# Single replacements in a nanobody against a Hahellaceae sulfurtransferase

The target is a sulfurtransferase from Hahellaceae.

Target sequence: MARTEFPTDKEGFLRDTRDWSESVAHELARAGSIELDPPRLKLLVAARDYYDQYGQAPLARSFVRHCQQQDPAVSSMTLMQYFPPSSQAGSSIKQICRIAGLPKPPGCL

Starting nanobody, numbered sequentially along the chain: DVQLQESGGGLVQAGGSLRLSCAASGSFDSFYNMGWWRQAPGKEREFVARIDKTGRKLLADSVKGRFTISIDSAENTLALQMNRLKPEDTAVYYCFARRFSRYWGQGTQVTVSS

Predicted complex (target, then binder):
Amino acid sequence: MARTEFPTDKEGFLRDTRDWSESVAHELARAGSIELDPPRLKLLVAARDYYDQYGQAPLARSFVRHCQQQDPAVSSMTLMQYFPPSSQAGSSIKQICRIAGLPKPPGCL
Amino acid sequence: DVQLQESGGGLVQAGGSLRLSCAASGSFDSFYNMGWWRQAPGKEREFVARIDKTGRKLLADSVKGRFTISIDSAENTLALQMNRLKPEDTAVYYCFARRFSRYWGQGTQVTVSS
């Protein structure tokens, strides 16, 4: 399978959010050993909706609150279930922003 | 390859109502959500409302309690009911549909006179 060319920084964040597509999302996820499925894709699209609406990458608390306005079942545990934190991959929200092709969230470690 | 066509815009007095409609060429099941954004002169396009395929809704704080978003799946149309309109609601209203990309309609002008 031919790999789509898209510039990233050293941490794997897209340099231009406009390069993002479904195929790019799958490649970014595989780089972190994540296979995307419908619930993960829904979270990624929600993150891009947040970015479109507010002009900045979300922090975890803000993202959960945003998702809950439309889907009350979303929680911080939802994020951790689908994007487990680790020293390698970082926080759930960092992984979500990376795979959704968004800028790195402020204060993310 | 997704086509969106808005209708229902126009001139209305403050306090009045309008109903916008959006016809989509694709099935609503193919989108994560659909909705409305608006752009007033000299401002950036801003979010108004969206609805997902399970019927879950989100409205911007500035329109909560006044606007209602709905889908008519039989007609394959999206609607925005706008009540108690204010002059600050004056804008071009755009229908959008969300897959991984966003697809936009041409826009329909809503003008609210005081």
């Amino acid at each position: 399978m031919a790999r789509t060319e898209f510039p990233t920084d050293k941490e794997g964040f897209l340099r231009d959010t406009r390069d993002w597509s479904e195929s790019v999302a799958h490649e970014l996820a595989r780089a972190g050993s994540i296979e995307l499925d419908p619930p993960r894709l829904k979270l990624l699209v929600a993150a891009r909706d947040y970015y479109d609406q507010y002009g900045q990458a979300p922090l975890a608390r803000s993202f959960v609150r945003h998702c809950q306005q439309q889907d009350p079942a979303v929680s911080s545990m939802t994020l951790m279930q689908y994007f487990p934190p680790s020293s390698q991959a970082g926080s759930s929200i960092k992984q979500i922003c990376r795979i959704a092709g968004l800028p790195k969230p402020p204060g993310c470690l | 390859d997704v086509q969106l066509q808005e209708s229902g815009g126009g001139l209305v007095q403050a306090g009045g109502s309008l109903r916008l409609s959006c016809a989509a060429s694709g099935s609503f099941d193919s989108f994560y959500n659909m909705g409305w954004w608006r752009q007033a002169p000299g401002k950036e396009r801003e979010f108004v409302a969206r609805i997902d395929k399970t019927g879950r809704k989100l409205l911007a704080d500035s329109v909560k309690g006044r606007f209602t978003i709905s889908i008519d799946s039989a007609e394959n149309t999206l609607a925005l009911q706008m009540n108690r309109l204010k002059p600050e609601d004056t804008a071009v209203y755009y229908c959008f549909a969300r897959r991984f990309s966003r697809y936009w309609g041409q826009g329909t002008q809503v003008t609210v006179s005081s």

All structures and effects described here were predicted by computer, not measured, and real binding may differ.

## Trial 1: R56G

Binder R56, in CDR2, packed against target Q70 and D71, formed a salt bridge with D71 and made a backbone hydrogen bond to Q70. It also sat near the positive target K42. Glycine was predicted to stabilize the complex, so R56G entered the working design. Only the backbone bond remained. Relief from the repulsion with K42, or extra backbone freedom, may have outweighed the lost salt bridge.

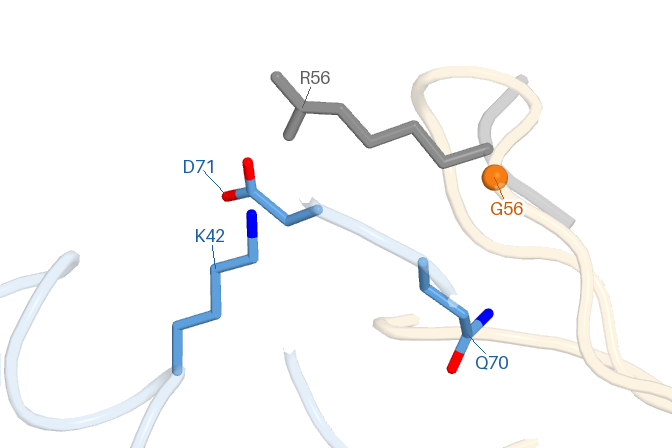
R56G beside target K42, Q70 and D71, with the old side chain in gray, the new residue in orange and target residues in blue. Here and below, any dashes link polar atoms that lie close in one sampled model; a bond that most other predictions lack is treated as absent in the text.

## Trial 2: G56I

Binder G56 met target Q70 through its backbone hydrogen bond. With isoleucine there, the modelled interaction got much weaker, and glycine stayed. I56 packed against Q70, but the hydrogen bond was gone. A β-branched side chain probably suits this loop's shape poorly.

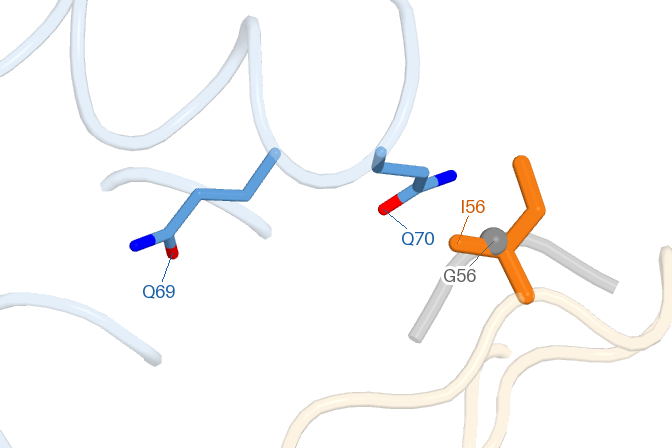
G56I near target Q69 and Q70.

## Trial 3: Y32T

In CDR1, binder Y32 lay against target K42 and V45. Threonine was expected to reduce affinity sharply and was dropped. No reliable binding arrangement emerged, so its contacts are unknown. It is likely too short to cover the helix surface that the ring did.

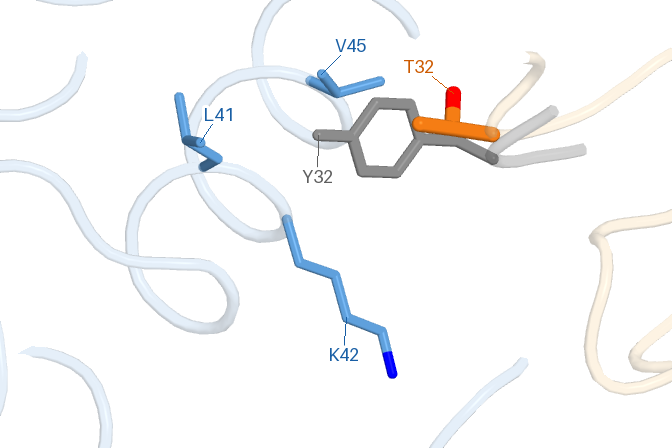
Y32T with target L41, K42 and V45.

## Trial 4: N33M

Binder N33, also in CDR1, hydrogen-bonded to target D49. Methionine was predicted to destabilize the complex severely, and asparagine was kept. The nanobody could not be placed with confidence. Methionine's side chain cannot donate a hydrogen bond, which may have left the D49 carboxylate short of a partner.

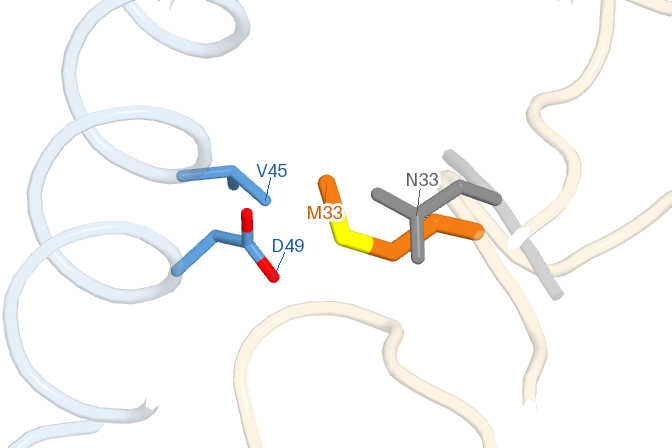
N33M next to target V45 and D49.

## Trial 5: N33K

The same asparagine, with its bond to target D49, was changed to lysine. This variant was expected to be a far weaker binder and was discarded. Again the placement was uncertain. Lysine could in principle pair with aspartate, so the two results suggest that this position needs a short polar group, with charge no substitute for fit.

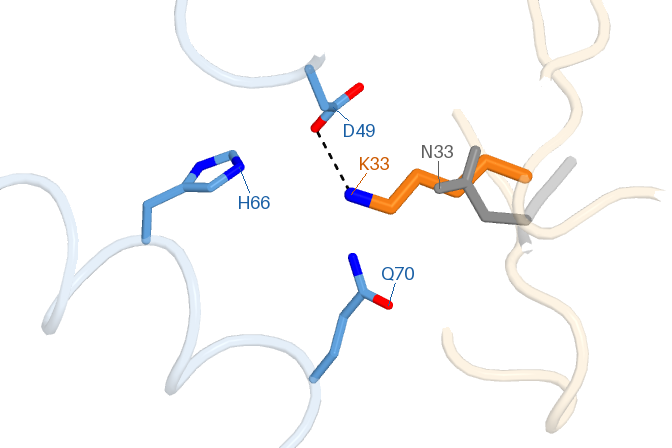
N33K with target D49, H66 and Q70.

## Trial 6: Y32M

Binder Y32, resting on target K42 and V45, became methionine. The modelled interaction got weaker, so tyrosine remained. M32 touched V45 but not K42, and new packing elsewhere (binder R98 on target D49, binder F100 on target S21) did not compensate. A flexible chain apparently replaces a broad ring only in part.

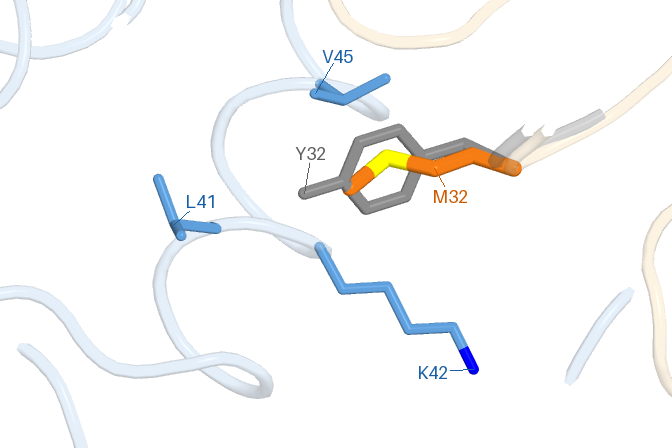
Y32M alongside target L41, K42 and V45.

## Trial 7: R98Q

Binder R98, in CDR3, packed on target V45 and formed salt bridges with target D49 and D52, though it lay close to the like-charged target R48. Glutamine was predicted to diminish binding greatly and was not adopted. No dependable model of the complex resulted. Pairing with the acidic patch probably matters far more than any repulsion from R48.

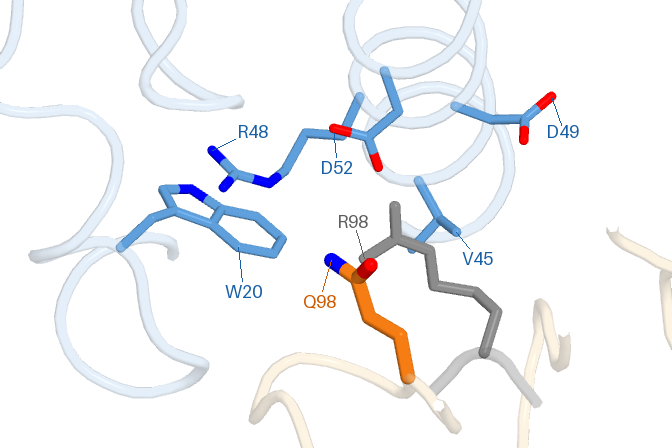
R98Q among target W20, V45, R48, D49 and D52.

## Trial 8: R99K

Binder R99, in CDR3, only grazed target V45. Lysine left the predicted affinity essentially unchanged, and the working design kept arginine. K99 was just as marginal, as might be expected when one long cation replaces another at the edge of an interface.

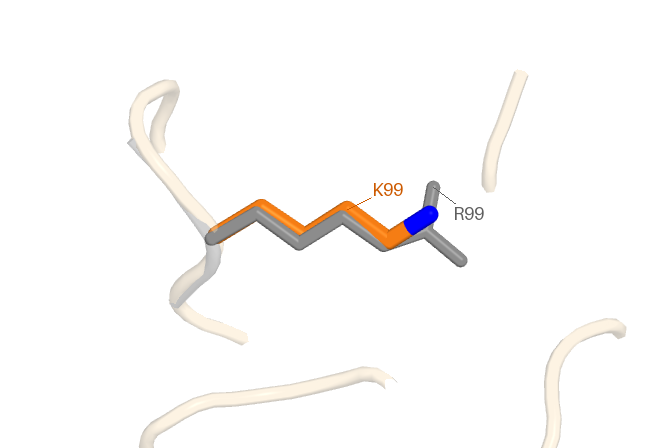
R99K, with no target residue near enough to be drawn.

## Trial 9: R50V

From CDR2, binder R50 hydrogen-bonded to target Q53, H66 and Q70 and packed against D49 and Q70. Valine was expected to reduce affinity, so arginine stayed. V50 merely brushed Q70. It presumably lacked both the reach and the donor groups to serve this polar area.

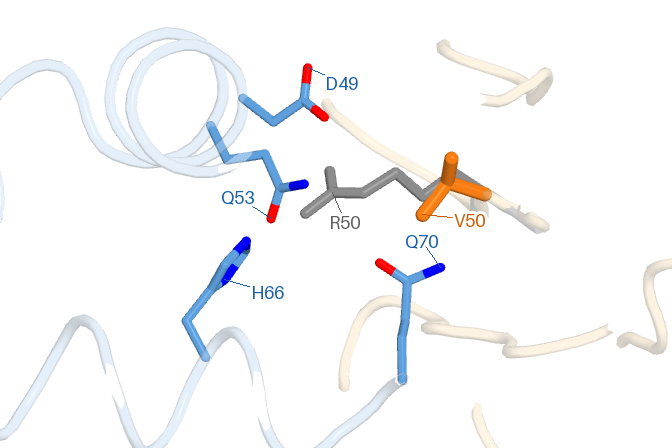
R50V with target D49, Q53, H66 and Q70.

## Trial 10: R102F

Binder R102, in CDR3, packed against target D52 and formed a salt bridge with it. The phenylalanine variant was expected to be a weaker binder and was set aside. F102 preserved the packing without the charge pair, while binder R50 gained a salt bridge to target D49. The loss suggests that this aspartate prefers a cation to a nonpolar neighbor.

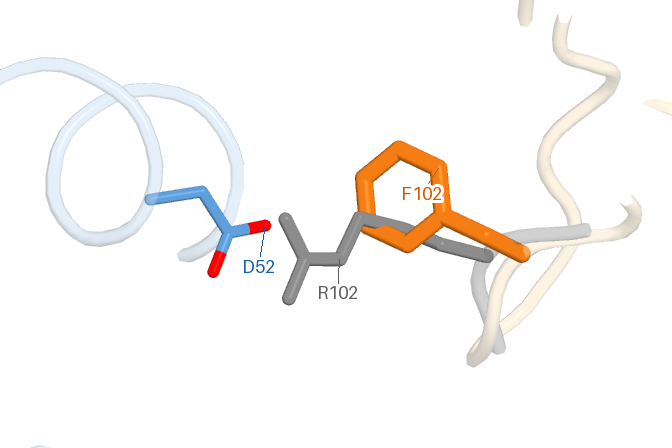
R102F beside target D52.

## Trial 11: I51T

Binder I51, in CDR2, had only slight contact with target Q70. Threonine was predicted to destabilize the complex, and isoleucine was retained. T51 was equally peripheral, so the contacts do not explain the result. This position often packs into the nanobody's own core, where a polar group might unsettle the loop.

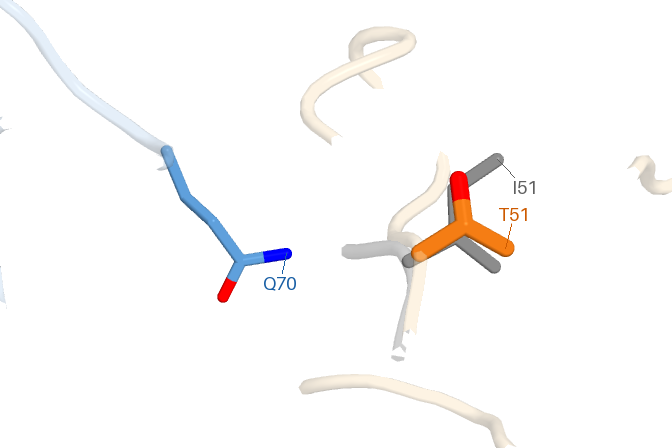
I51T near target Q70.

## Trial 12: Y32W

Tryptophan replaced binder Y32, whose ring packed on target K42 and V45. The change was predicted to boost binding, and Y32W joined R56G in the working design. W32 kept those contacts and also reached target L41. With threonine and methionine both faring worse than tyrosine, the likely reason is that a broader ring covers more of this helix's nonpolar surface, including the hydrocarbon part of K42.

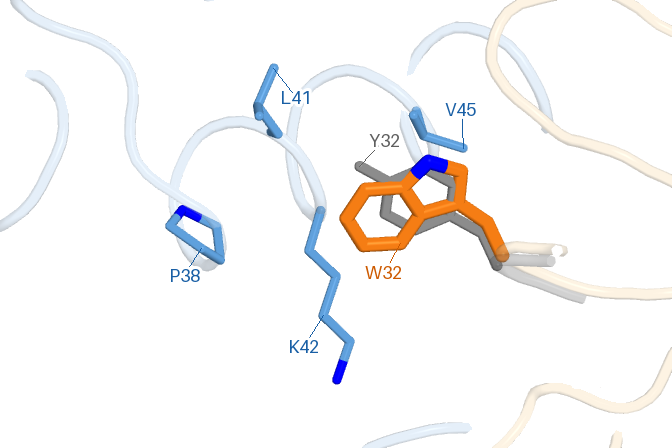
Y32W with target P38, L41, K42 and V45.

## Trial 13: K57G

Binder K57, in CDR2, lightly touched target Q69 and Q70. With glycine, the modelled interaction got weaker, so lysine stayed. G57 made similarly faint contact, but binder R50 lost its hydrogen bond to Q70. Added flexibility here may have disturbed the neighboring residues.

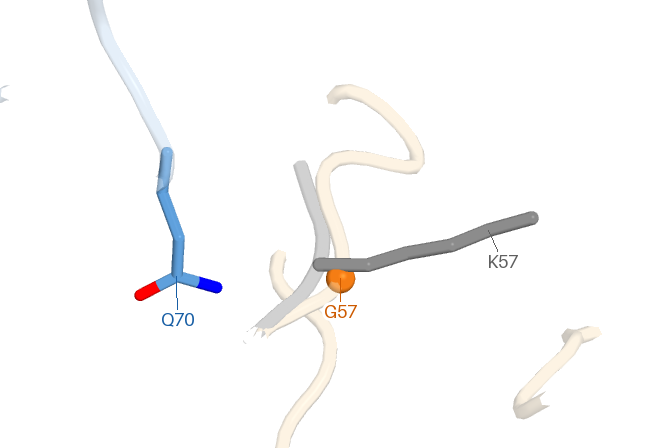
K57G close to target Q70.

## Trial 14: D52Q

The binder's own D52, in CDR2, scarcely met target Q70. Glutamine was expected to reduce affinity and was not carried forward. Q52 actually packed more against Q70, so direct contacts do not account for the drop. The aspartate may help shape the loop or offset the charge of target K42.

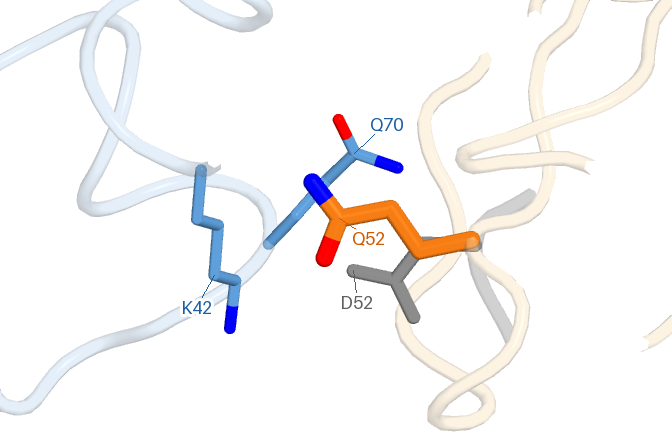
Binder D52Q with target K42 and Q70.

## Trial 15: G56P

Binder G56, whose backbone bonded to target Q70, became proline. Binding was predicted to diminish sharply, and glycine was kept. P56 retained the bond and added packing on Q70, and binder D52 gained a salt bridge to target K42, so lost contacts were not the explanation. Proline and isoleucine both restrict the backbone, which suggests that this loop favors a conformation that glycine adopts easily.

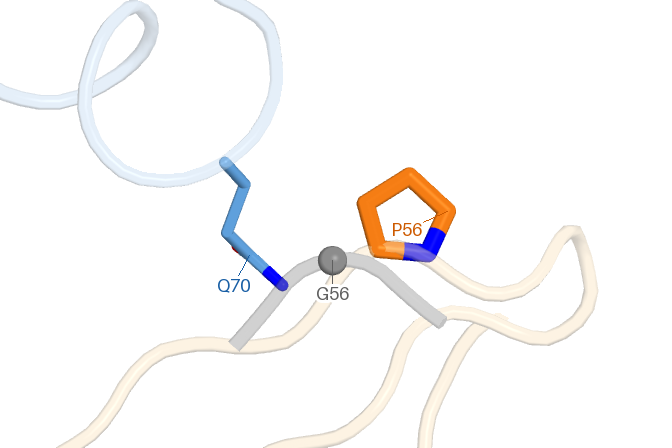
G56P beside target Q70.

## Trial 16: L58I

Binder L58, in CDR2, packed against target Q69 and Q70. Its isomer isoleucine was predicted to destabilize the complex, leaving the working design unchanged. I58 touched the same residues, but the hydrogen bond from binder R50 to Q70 disappeared. Branching closer to the backbone may have shifted the local fit.

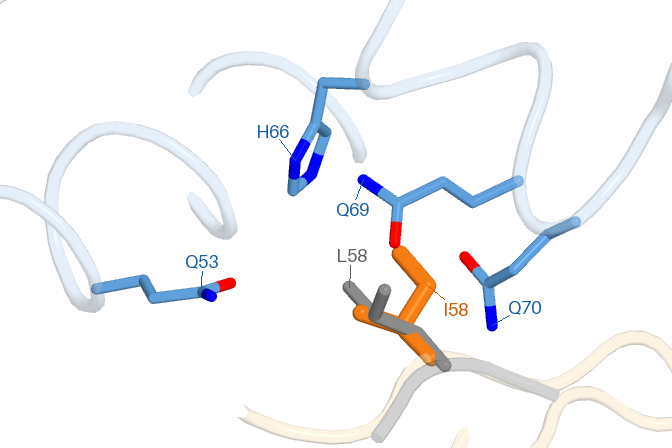
L58I with target Q53, H66, Q69 and Q70.

## The best design and what the target wants

The best design overall carried Y32W + R56G. It was expected to be a stronger binder than the starting nanobody, and its interface was modelled with confidence.

Final sequence: DVQLQESGGGLVQAGGSLRLSCAASGSFDSFWNMGWWRQAPGKEREFVARIDKTGGKLLADSVKGRFTISIDSAENTLALQMNRLKPEDTAVYYCFARRFSRYWGQGTQVTVSS

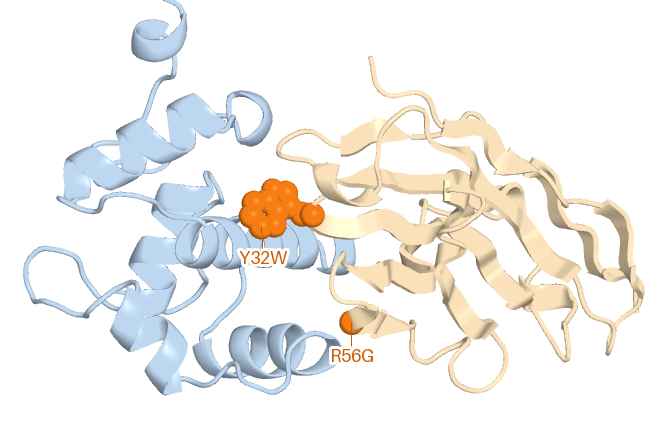
The whole final complex, with the target in pale blue, the binder in pale orange and the replaced residues as orange spheres.

On this mostly helical site, the predictions favor a large aromatic residue at binder position 32, with tryptophan the best of those tried, to cover target L41, K42 and V45. For target D49 and D52, they favor a short hydrogen-bond donor at binder 33 and arginines at binder 98 and 102. Binder F100 (on target W20, E22, L41 and V45) and the framework residues W37 and F47 (around target Q53) supplied further packing, but were never varied.

In CDR2, the predictions favor arginine at 50 to reach target Q53, H66 and Q70, glycine at 56, and leucine at 58 against target Q69 and Q70. Binder I51, D52 and K57 seem worth keeping despite their faint contacts, whereas position 99 tolerated lysine.

They argue against shrinking position 32, lengthening 33, removing the arginines at 50, 98 or 102, and stiffening the backbone at 56, even when the replacement adds a contact.